# Antibody mutations against a MoaF-like protein

The target is a MoaF-like domain-containing protein from Cytophagales.

Target sequence: MKLLSIVAMLLTTATALAQTPANSSAVQNKVWHYSLSGYEVDMTYLSDTTLRWQDKTRDETDPCKTHRLSDHTLLVGWYESDKTFVSLYSDFATGEAYCHVFRPDGKIIPMKGTLVPKK

Starting antibody Fv, numbered sequentially along each chain: VH: EVQLVESGGGLVQPGGSLRLSCAASGFTYSGGSMHWVRQAPGKGLEWVAYILLDTDSTSYADSVKGRFTISADTSKNTAYLQMNSLRAEDTAVYYCARYYEIGDELYDYWGQGTLVTVSS VL: DIQMTQSPSSLSASVGDRVTITCRASQSIYKALAWYQQKPGKAPKLLIYSADSLQSGVPSRFSGSRSGTDFTLTISSLQPEDFATYYCQQDDFISYTFGQGTKVEIK

In silico complex, binder last:
């Protein structure tokens, strides 16, 4: 179901991208709590090109690139200040998240988990 | 009660192989990382390897790359360290450790270690 | 790779002394640093995480601080049970480098 839903939403998203912002008011400027493979991080999507992320050790605001895949799914990529690159998939309807963390030494770290709104 | 118990240590000749096990019990969370950390007699701590339990992503210290392999069998709640091409400098107590975060809480658990001696 | 340079390698102190141990990272790790205590024959015990956060169950005489890439563990009033070896550890979830350790001995 999820794989087929992703494919179906990508086709729907291609049609909708001409008319819809990359992220929505339901997502933007709210704090989202992610739990990814035993690590916790808070994400704030300030705009389609700027995000803030905060974990136990860091609090950064970084430029980003945003692909809106559907009304409730985003794929966001950004470089952290230490030149780590993150590609993060978020499904705001199901609470599923997947990412690849690309370290400057060439290591690729797959992580997965969940997201919820933070109060 | 949560526990980590290492086993499989012993005496082995240089060039030999040994497999360490780290049996986990009492954990209700299935994610996070498992680590091997070693300590040579009279020396400091040296991180060896980790595995992310839900994606099987691994990382190794330079001193062991190509010789050691970390793995996990989630059906047995056990992590392993396969050690090949052993050298005298691999002699150490090997600890396993479990690390994860839930919310604002950090969880850090250690076993009591298993001794590996590499000598002729 | 990130190197963690810990100093001193050993120190002698008396019960009640203020003890300071330092650790320097070879590049910025922000607050991704932990402090561990280890007694002979025992596994390490986490004292401080995220540079300055006290782990549950650890006495408040232990504290951590950061200035850039320099990190400090402070024991405000040394107790008999604090004679041990202390390690800093860089934790960026990919690489977990330990410092060389600091042995705190009775004067």
């Amino acid at each position: 179901m999820k794989l087929l839903s992703i494919v179906a939403m990508l086709l729907t998203t291609a049609t909708a991208l001409a008319q819809t912002p990359a992220n929505s008011s339901a997502v933007q400027n709210k704090v989202w709590h992610y739990s990814l493979s035993g690590y916790e991080v808070d994400m704030t999507y300030l705009s389609d090109t700027t995000l803030r992320w905060q974990d136990k050790t860091r609090d950064e605001t970084d430029p980003c690139k945003t692909h809106r895949l559907s009304d409730h799914t985003l794929l966001v990529g950004w470089y952290e200040s230490d030149k780590t690159f993150v590609s993060l998939y978020s499904d705001f309807a199901t609470g599923e998240a997947y990412c690849h963390v690309f370290r400057p030494d060439g290591k690729i770290i797959p992580m997965k988990g969940t997201l919820v709104p933070k109060k | 009660e949560v526990q980590l118990v290492e086993s499989g240590g012993g005496l082995v000749q240089p060039g030999g192989s040994l497999r360490l096990s780290c049996a986990a019990s009492g954990f209700t969370y299935s994610g996070g990382s498992m680590h091997w950390v070693r300590q040579a007699p009279g020396k400091g701590l040296e991180w060896v390897a980790y595995i992310l339990l839900d994606t099987d992503s691994t990382s190794y210290a330079d001193s062991v790359k190509g010789r050691f392999t970390i793995s996990a069998d989630t059906s047995k709640n056990t992590a392993y360290l396969q050690m090949n091409s052993l050298r005298a400098e691999d002699t150490a107590v090997y600890y396993c450790a479990r690390y994860y975060e839930i919310g604002d809480e950090l969880y850090d658990y250690w076993g009591q270690g298993t001794l590996v001696t590499v000598s002729s | 790779d990130i190197q963690m340079t810990q100093s001193p390698s050993s120190l002698s102190a008396s019960v009640g002394d203020r003890v300071t141990i330092t650790c320097r990272a070879s590049q910025s790790i922000y607050k991704a640093l932990a402090w561990y205590q280890q007694k002979p024959g025992k596994a390490p015990k986490l004292l401080i995480y995220s540079a300055d956060s006290l782990q549950s169950g650890v006495p408040s005489r232990f504290s951590g601080s950061r200035s850039g890439t320099d990190f400090t563990l402070t024991i405000s009033s040394l107790q008999p049970e604090d004679f041990a070896t202390y390690y800093c550890q860089q934790d960026d979830f990919i690489s977990y480098t330990f410092g060389q350790g600091t042995k705190v001995e009775i004067k």

All structures and binding effects described here were predicted by computation, and none was measured experimentally.

## 1. Light S50N

Light S50N ranked far worse than the starting design, which remained the baseline. In CDR-L2, S50 had hydrogen-bonded to the backbone of target K56. The longer asparagine may not have fitted against that loop, although the variant gave no reliable pose to check.

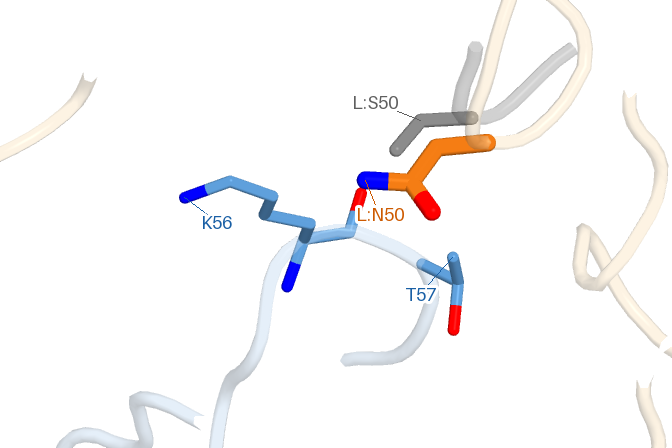
Light S50N is overlaid on the earlier pose near target K56 and T57, with the old side chain gray, the new one orange and target residues blue. These views use one predicted model apiece and draw its polar contacts as dashes; some don't hold up in repeat predictions, and the text doesn't count them.

## 2. Heavy E101Y and D104G

Heavy E101Y with D104G underperformed badly in silico and was dropped. In CDR-H3, E101 had hydrogen-bonded to the backbones of target G38 and E40 and rested against K56, while the backbone of D104 bonded to K56. No binding mode was confidently modelled, and this design alone could not show which mutation was responsible.

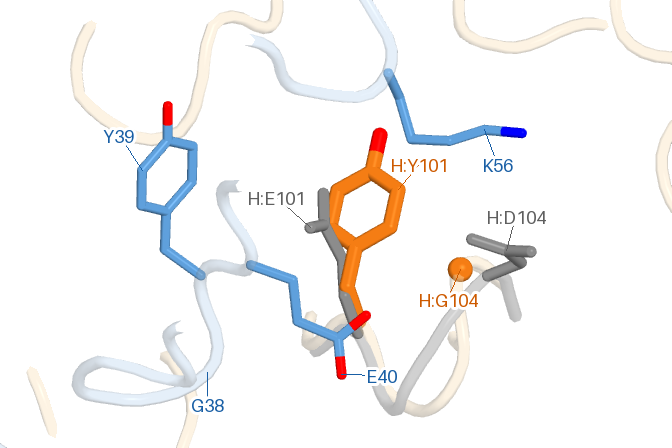
Heavy E101Y and D104G are shown with target G38, Y39, E40 and K56.

## 3. Light Y49T and I94Q

Together, light Y49T and I94Q were predicted to be severely damaging and were discarded. Framework Y49 had only grazed target K56, whereas I94 in CDR-L3 lay against R103, K107 and I109. Polar glutamine may have suited their greasy carbon chains poorly, but the placement of the antibody became uncertain.

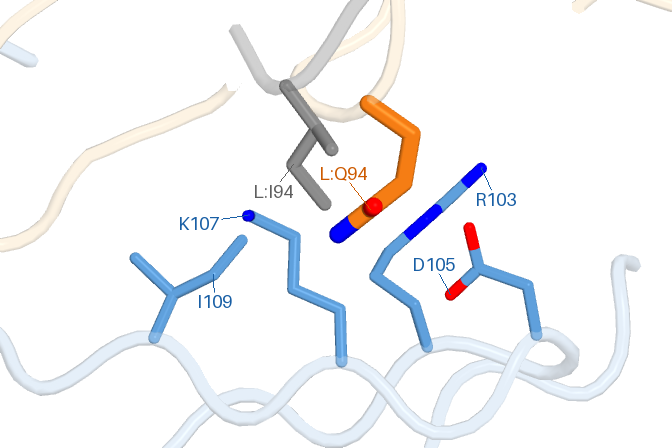
Light I94Q is superimposed on the earlier pose beside target R103, D105, K107 and I109.

## 4. Heavy D104G

On its own, heavy D104G ranked better and became the baseline. The backbone at 104 switched its hydrogen bond from target K56 to E40, and heavy G103 also let go of K56. Heavy G32 gained a backbone bond with target S37, and heavy E101 settled against target E40 despite their shared negative charge.

Glycine's flexibility and lack of charge plausibly helped CDR-H3 approach the acidic E40. The result also implicated E101Y, in that setting, in the setback of design 2.

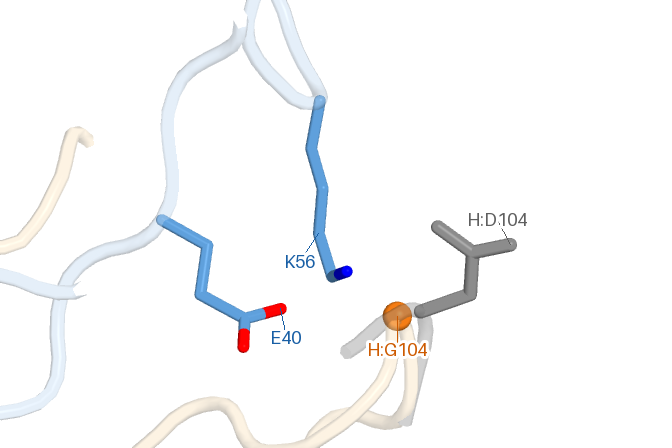
Heavy D104G is shown with target E40 and K56.

## 5. Heavy L52I and E105P, light F93Q

Combining heavy L52I and E105P with light F93Q was predicted to destabilize the complex greatly, so the baseline stood. Heavy L52 had brushed the target and E105 had made no lasting contact, but light F93 sat against target G38, Y39 and M111. Losing that aromatic surface or stiffening CDR-H3 with proline could have been costly, though no dependable pose emerged.

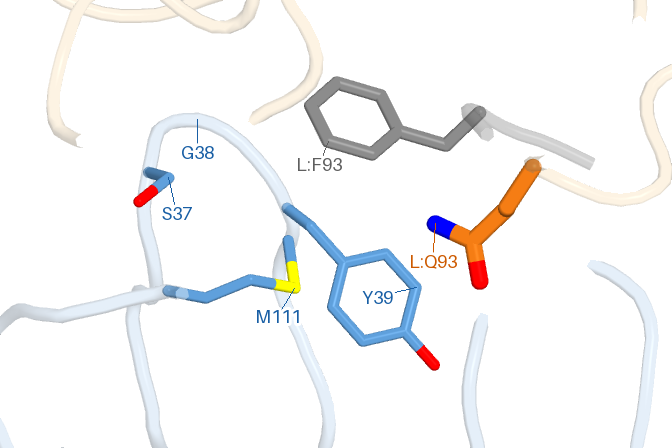
Light F93Q is placed on the earlier pose among target S37, G38, Y39 and M111.

## 6. Heavy I102S and G103N

Heavy I102S with G103N outperformed the baseline in silico, and both were carried forward. Before and after, position 102 only skimmed target E40 and the backbone at 103 hydrogen-bonded to it. These unchanged contacts did not explain the gain. Replacing a little-used hydrophobic side chain with a polar one may have suited the loop.

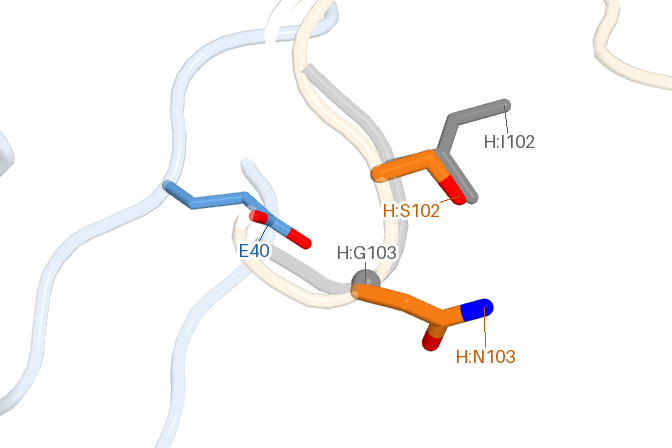
Heavy I102S and G103N appear beside target E40.

## 7. Heavy G32K and light Y30K

The pair heavy G32K and light Y30K was expected to reduce affinity sharply and was set aside. Heavy G32 had shared a backbone bond with target S37, while light Y30 leaned on R58 and hydrogen-bonded to S81. The new pose was unreliable, but one lysine might have crowded the S37 loop and the other might have been repelled by R58.

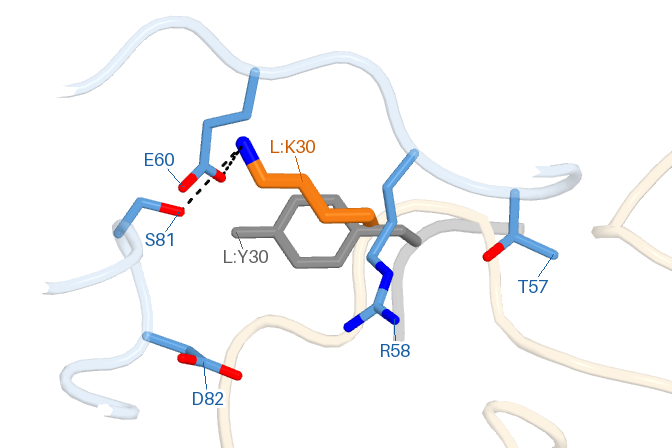
Light Y30K is shown with target T57, R58, E60, S81 and D82.

## 8. Heavy E105Y and light I29Y

Heavy E105Y plus light I29Y ranked far below the baseline and was not kept. Heavy E105 had made only glancing contact with target E40 and K56, as had light I29 with R58. Such slight contacts offered little explanation, and the modelled complex was uncertain. The bulky rings may have distorted the antibody's own loops.

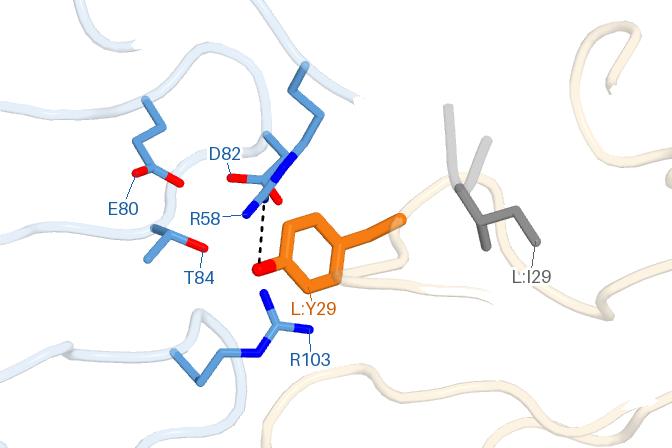
Light I29Y is shown near target R58, E80, D82, T84 and R103.

## 9. Heavy G31T, light A32S and I94T

A design with heavy G31T, light A32S and light I94T underperformed by a wide margin in silico and was abandoned. Heavy G31 had no persistent contact, light A32 nestled against target T57, and light I94 touched R103 and I109. Making both light-chain contacts more polar may have loosened the packing, but no trustworthy pose was available.

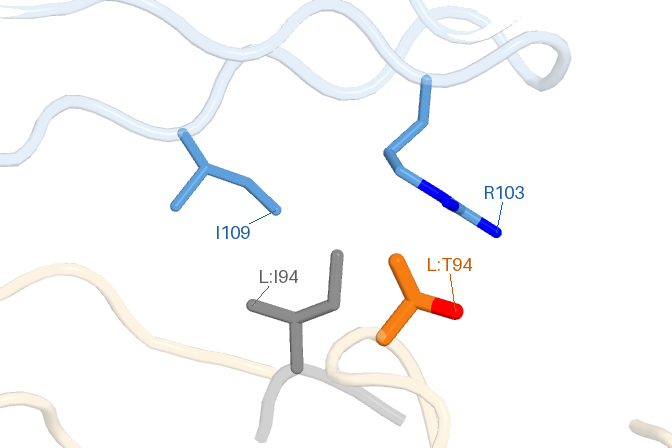
Light I94T is overlaid on the earlier pose with target R103 and I109.

## 10. Heavy S57F and E101Y, light Y30F

Heavy S57F and E101Y with light Y30F were predicted to be advantageous and formed the new baseline. In CDR-H2, S57 had touched only target P110, whereas phenylalanine covered I108, I109 and P110, a hydrophobic stretch well suited to a ring.

Heavy Y101 kept the backbone bond with target G38 and the packing on E40 and K56. It gave up the hydrogen bond to E40, but added contact with Y39 and removed the like-charge pairing. Light F30 stayed on target R58, trading the S81 hydrogen bond for contact with D82.

Elsewhere, light F93 left target G38 and reached I109, light I94 reached K107, and heavy K65 came near the similarly charged K107. No single mutation could be credited. E101Y had also appeared in design 2, so its effect probably depended on the surrounding sequence.

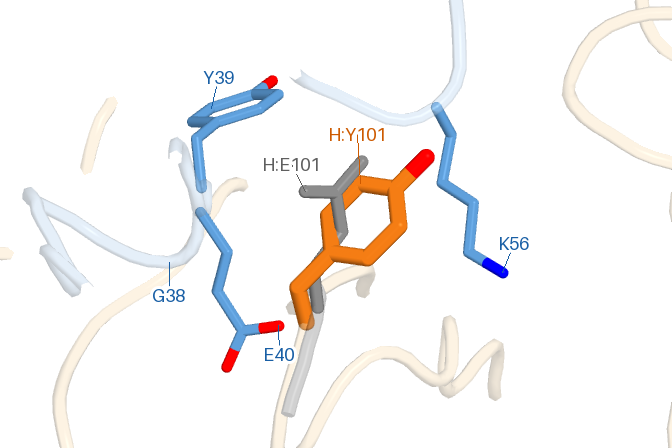
Heavy E101Y is shown with target G38, Y39, E40 and K56.

## 11. Heavy Y29H and G32S, light Y96D

Heavy Y29H and G32S with light Y96D were expected to reduce affinity greatly, leaving the baseline in place. Heavy Y29 had lain against target G38 and bonded to its backbone, heavy G32 had grazed S37 and G38, and light Y96 had hydrogen-bonded to Y39. The shorter replacements for the tyrosines may have fallen short of their partners, though the pose was unresolved.

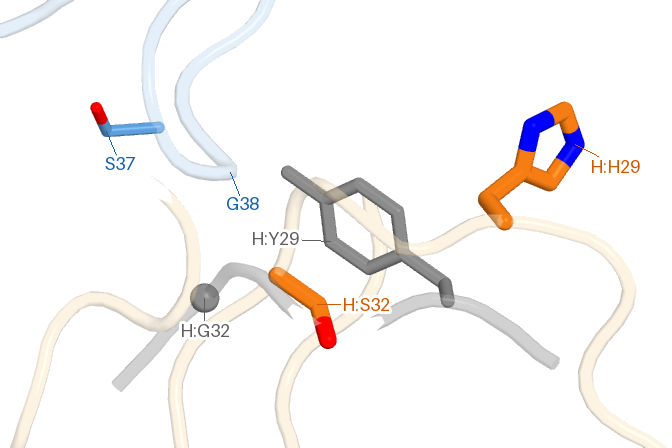
Heavy Y29H and G32S appear with target S37 and G38.

## 12. Heavy S102Q, light S53T and D92L

The combination of heavy S102Q, light S53T and light D92L ranked much worse and was dropped. The original residues had only lightly touched target E40, K56 and R103, respectively, and the variant had no convincing pose. Light D92 had formed a salt bridge with R103 in the starting design, so its charge may still have mattered.

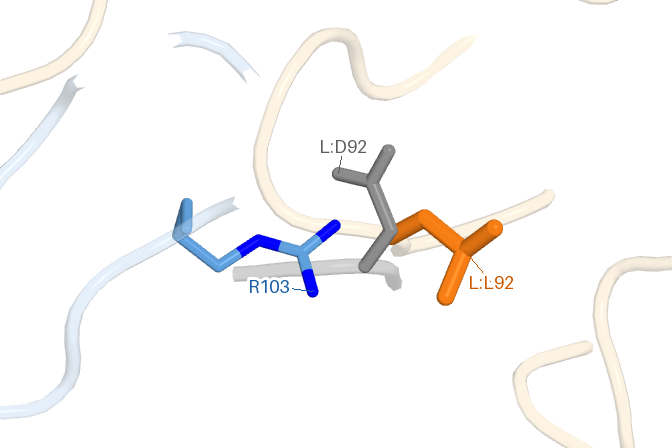
Light D92L is superimposed on the earlier pose beside target R103.

## 13. Heavy G32S, light Y49Q and I94W

Heavy G32S, light Y49Q and light I94W were together predicted to be highly damaging, and none was retained. Heavy G32 had bordered target S37 and G38, light Y49 had by now settled on K56, and light I94 fitted against R103, K107 and I109. The antibody could not be placed with confidence. Smaller, polar and larger replacements for I94 had all accompanied steep drops, hinting at a preference for isoleucine, although none was tested alone.

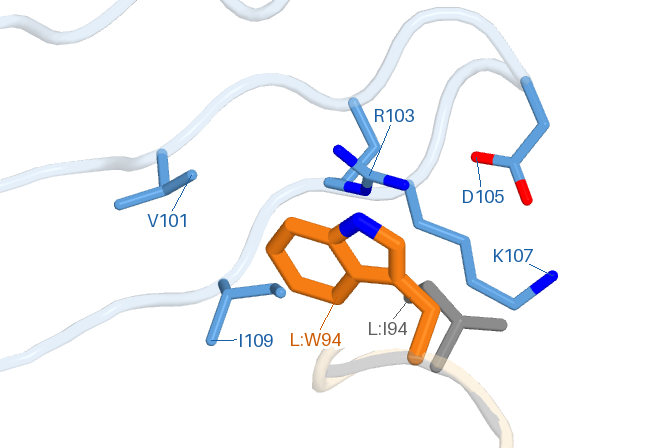
Light I94W is placed on the earlier pose among target V101, R103, D105, K107 and I109.

## 14. Heavy D54E and T55R, light D91R

With heavy D54E and T55R plus light D91R, the design underperformed heavily in silico and was discarded. Heavy D54 had hydrogen-bonded to target S37 and touched K112, while T55 bonded to the backbone of P110 and lay along P110, M111 and K112. Light D91 had no regular contact. Longer side chains may have spoiled this close fit, with arginine also facing a positive lysine, but the pose was too uncertain to tell.

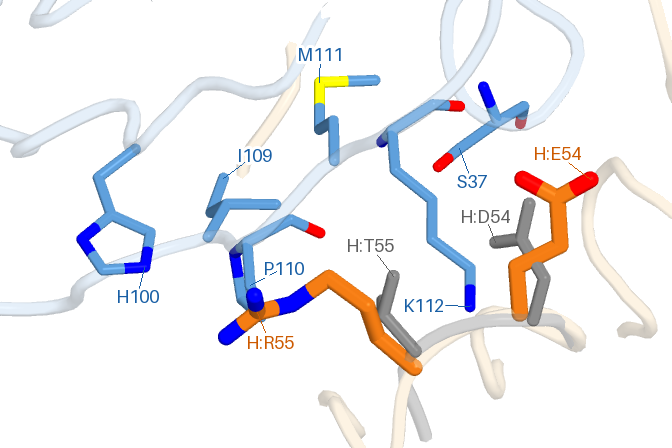
Heavy D54E and T55R are overlaid on the earlier pose with target S37, H100 and I109 through K112.

## 15. Heavy G32L and light S50D

Heavy G32L with light S50D was predicted to destabilize the complex strongly, and the baseline held. Heavy G32 had skirted target S37 and G38, and light S50 had rested on K56. Aspartate might seem a natural partner for lysine, yet no credible pose resulted. Like asparagine in design 1, it may have been too large, or leucine may have crowded the S37 loop.

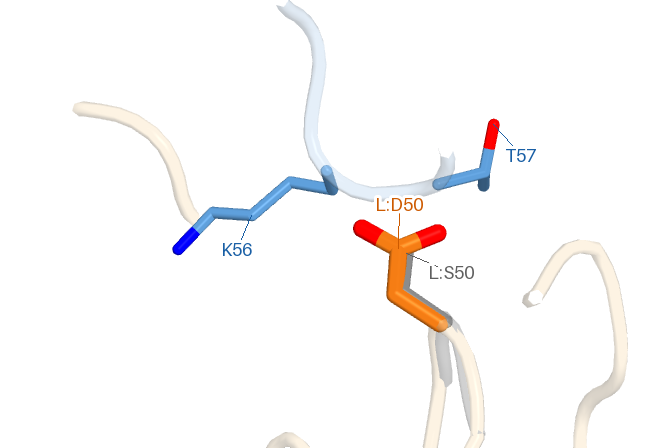
Light S50D is superimposed on the earlier pose near target K56 and T57.

## 16. Light A32S and Y49Q

Light A32S with Y49Q ranked far worse and was not adopted. S32 replaced alanine's packing on target T57 with a hydrogen bond, while Q49 kept little of tyrosine's contact with K56. Farther away, heavy Y29 lost both its bond and its packing with target G38, and heavy N103 lost its bond to E40. The new hydrogen bond apparently could not offset this wider loosening.

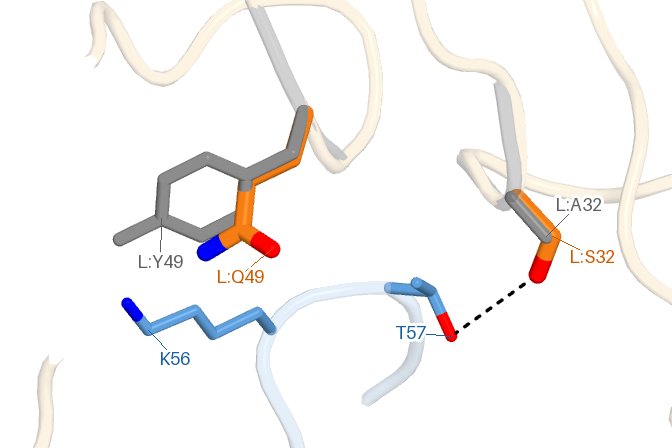
Light A32S and Y49Q are shown with target K56 and T57.

## The final design

Design 10 was the best overall, ranking far better than the start with a confidently predicted interface. It carried heavy S57F, E101Y, I102S, G103N and D104G, plus light Y30F.

Final sequence: VH: EVQLVESGGGLVQPGGSLRLSCAASGFTYSGGSMHWVRQAPGKGLEWVAYILLDTDFTSYADSVKGRFTISADTSKNTAYLQMNSLRAEDTAVYYCARYYYSNGELYDYWGQGTLVTVSS VL: DIQMTQSPSSLSASVGDRVTITCRASQSIFKALAWYQQKPGKAPKLLIYSADSLQSGVPSRFSGSRSGTDFTLTISSLQPEDFATYYCQQDDFISYTFGQGTKVEIK

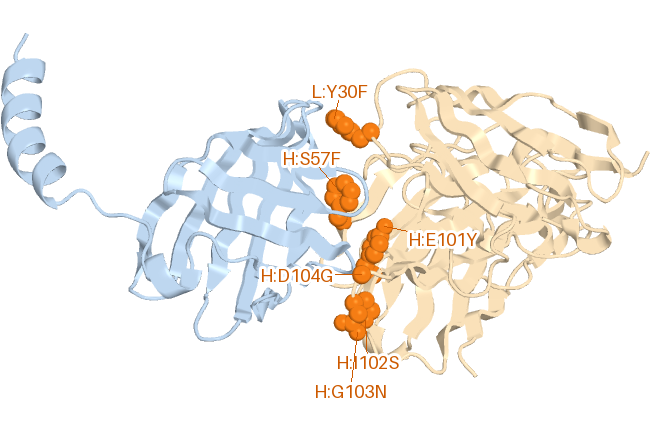
The final complex shows the target in pale blue, the antibody in pale orange and the mutated side chains as orange spheres.

## What the target wants

The predictions favored hydrophobic cover along target I108 to M111, supplied by heavy F57 and L52 and light F93 and I94. Beside it, the short polar heavy D54 and T55 bonded to target S37 and P110. Around target G38 and Y39, they favored tyrosines at heavy 29, heavy 101 and light 96. Target E40 was best met by backbone hydrogen bonds from uncharged heavy N103 and G104. At target K56 to R58, the favored arrangement was small residues at light 32 and 50, flanked by rings at light 30 and 49, with a backbone bond from light K31 to T57.

The predictions argued against enlarging heavy G32 or light S50, replacing light I94 or the contacting rings with polar residues, and putting positive charge beside target R58 or K112. Only heavy D104G and light S50N were tested alone, so the other preferences remain inferences.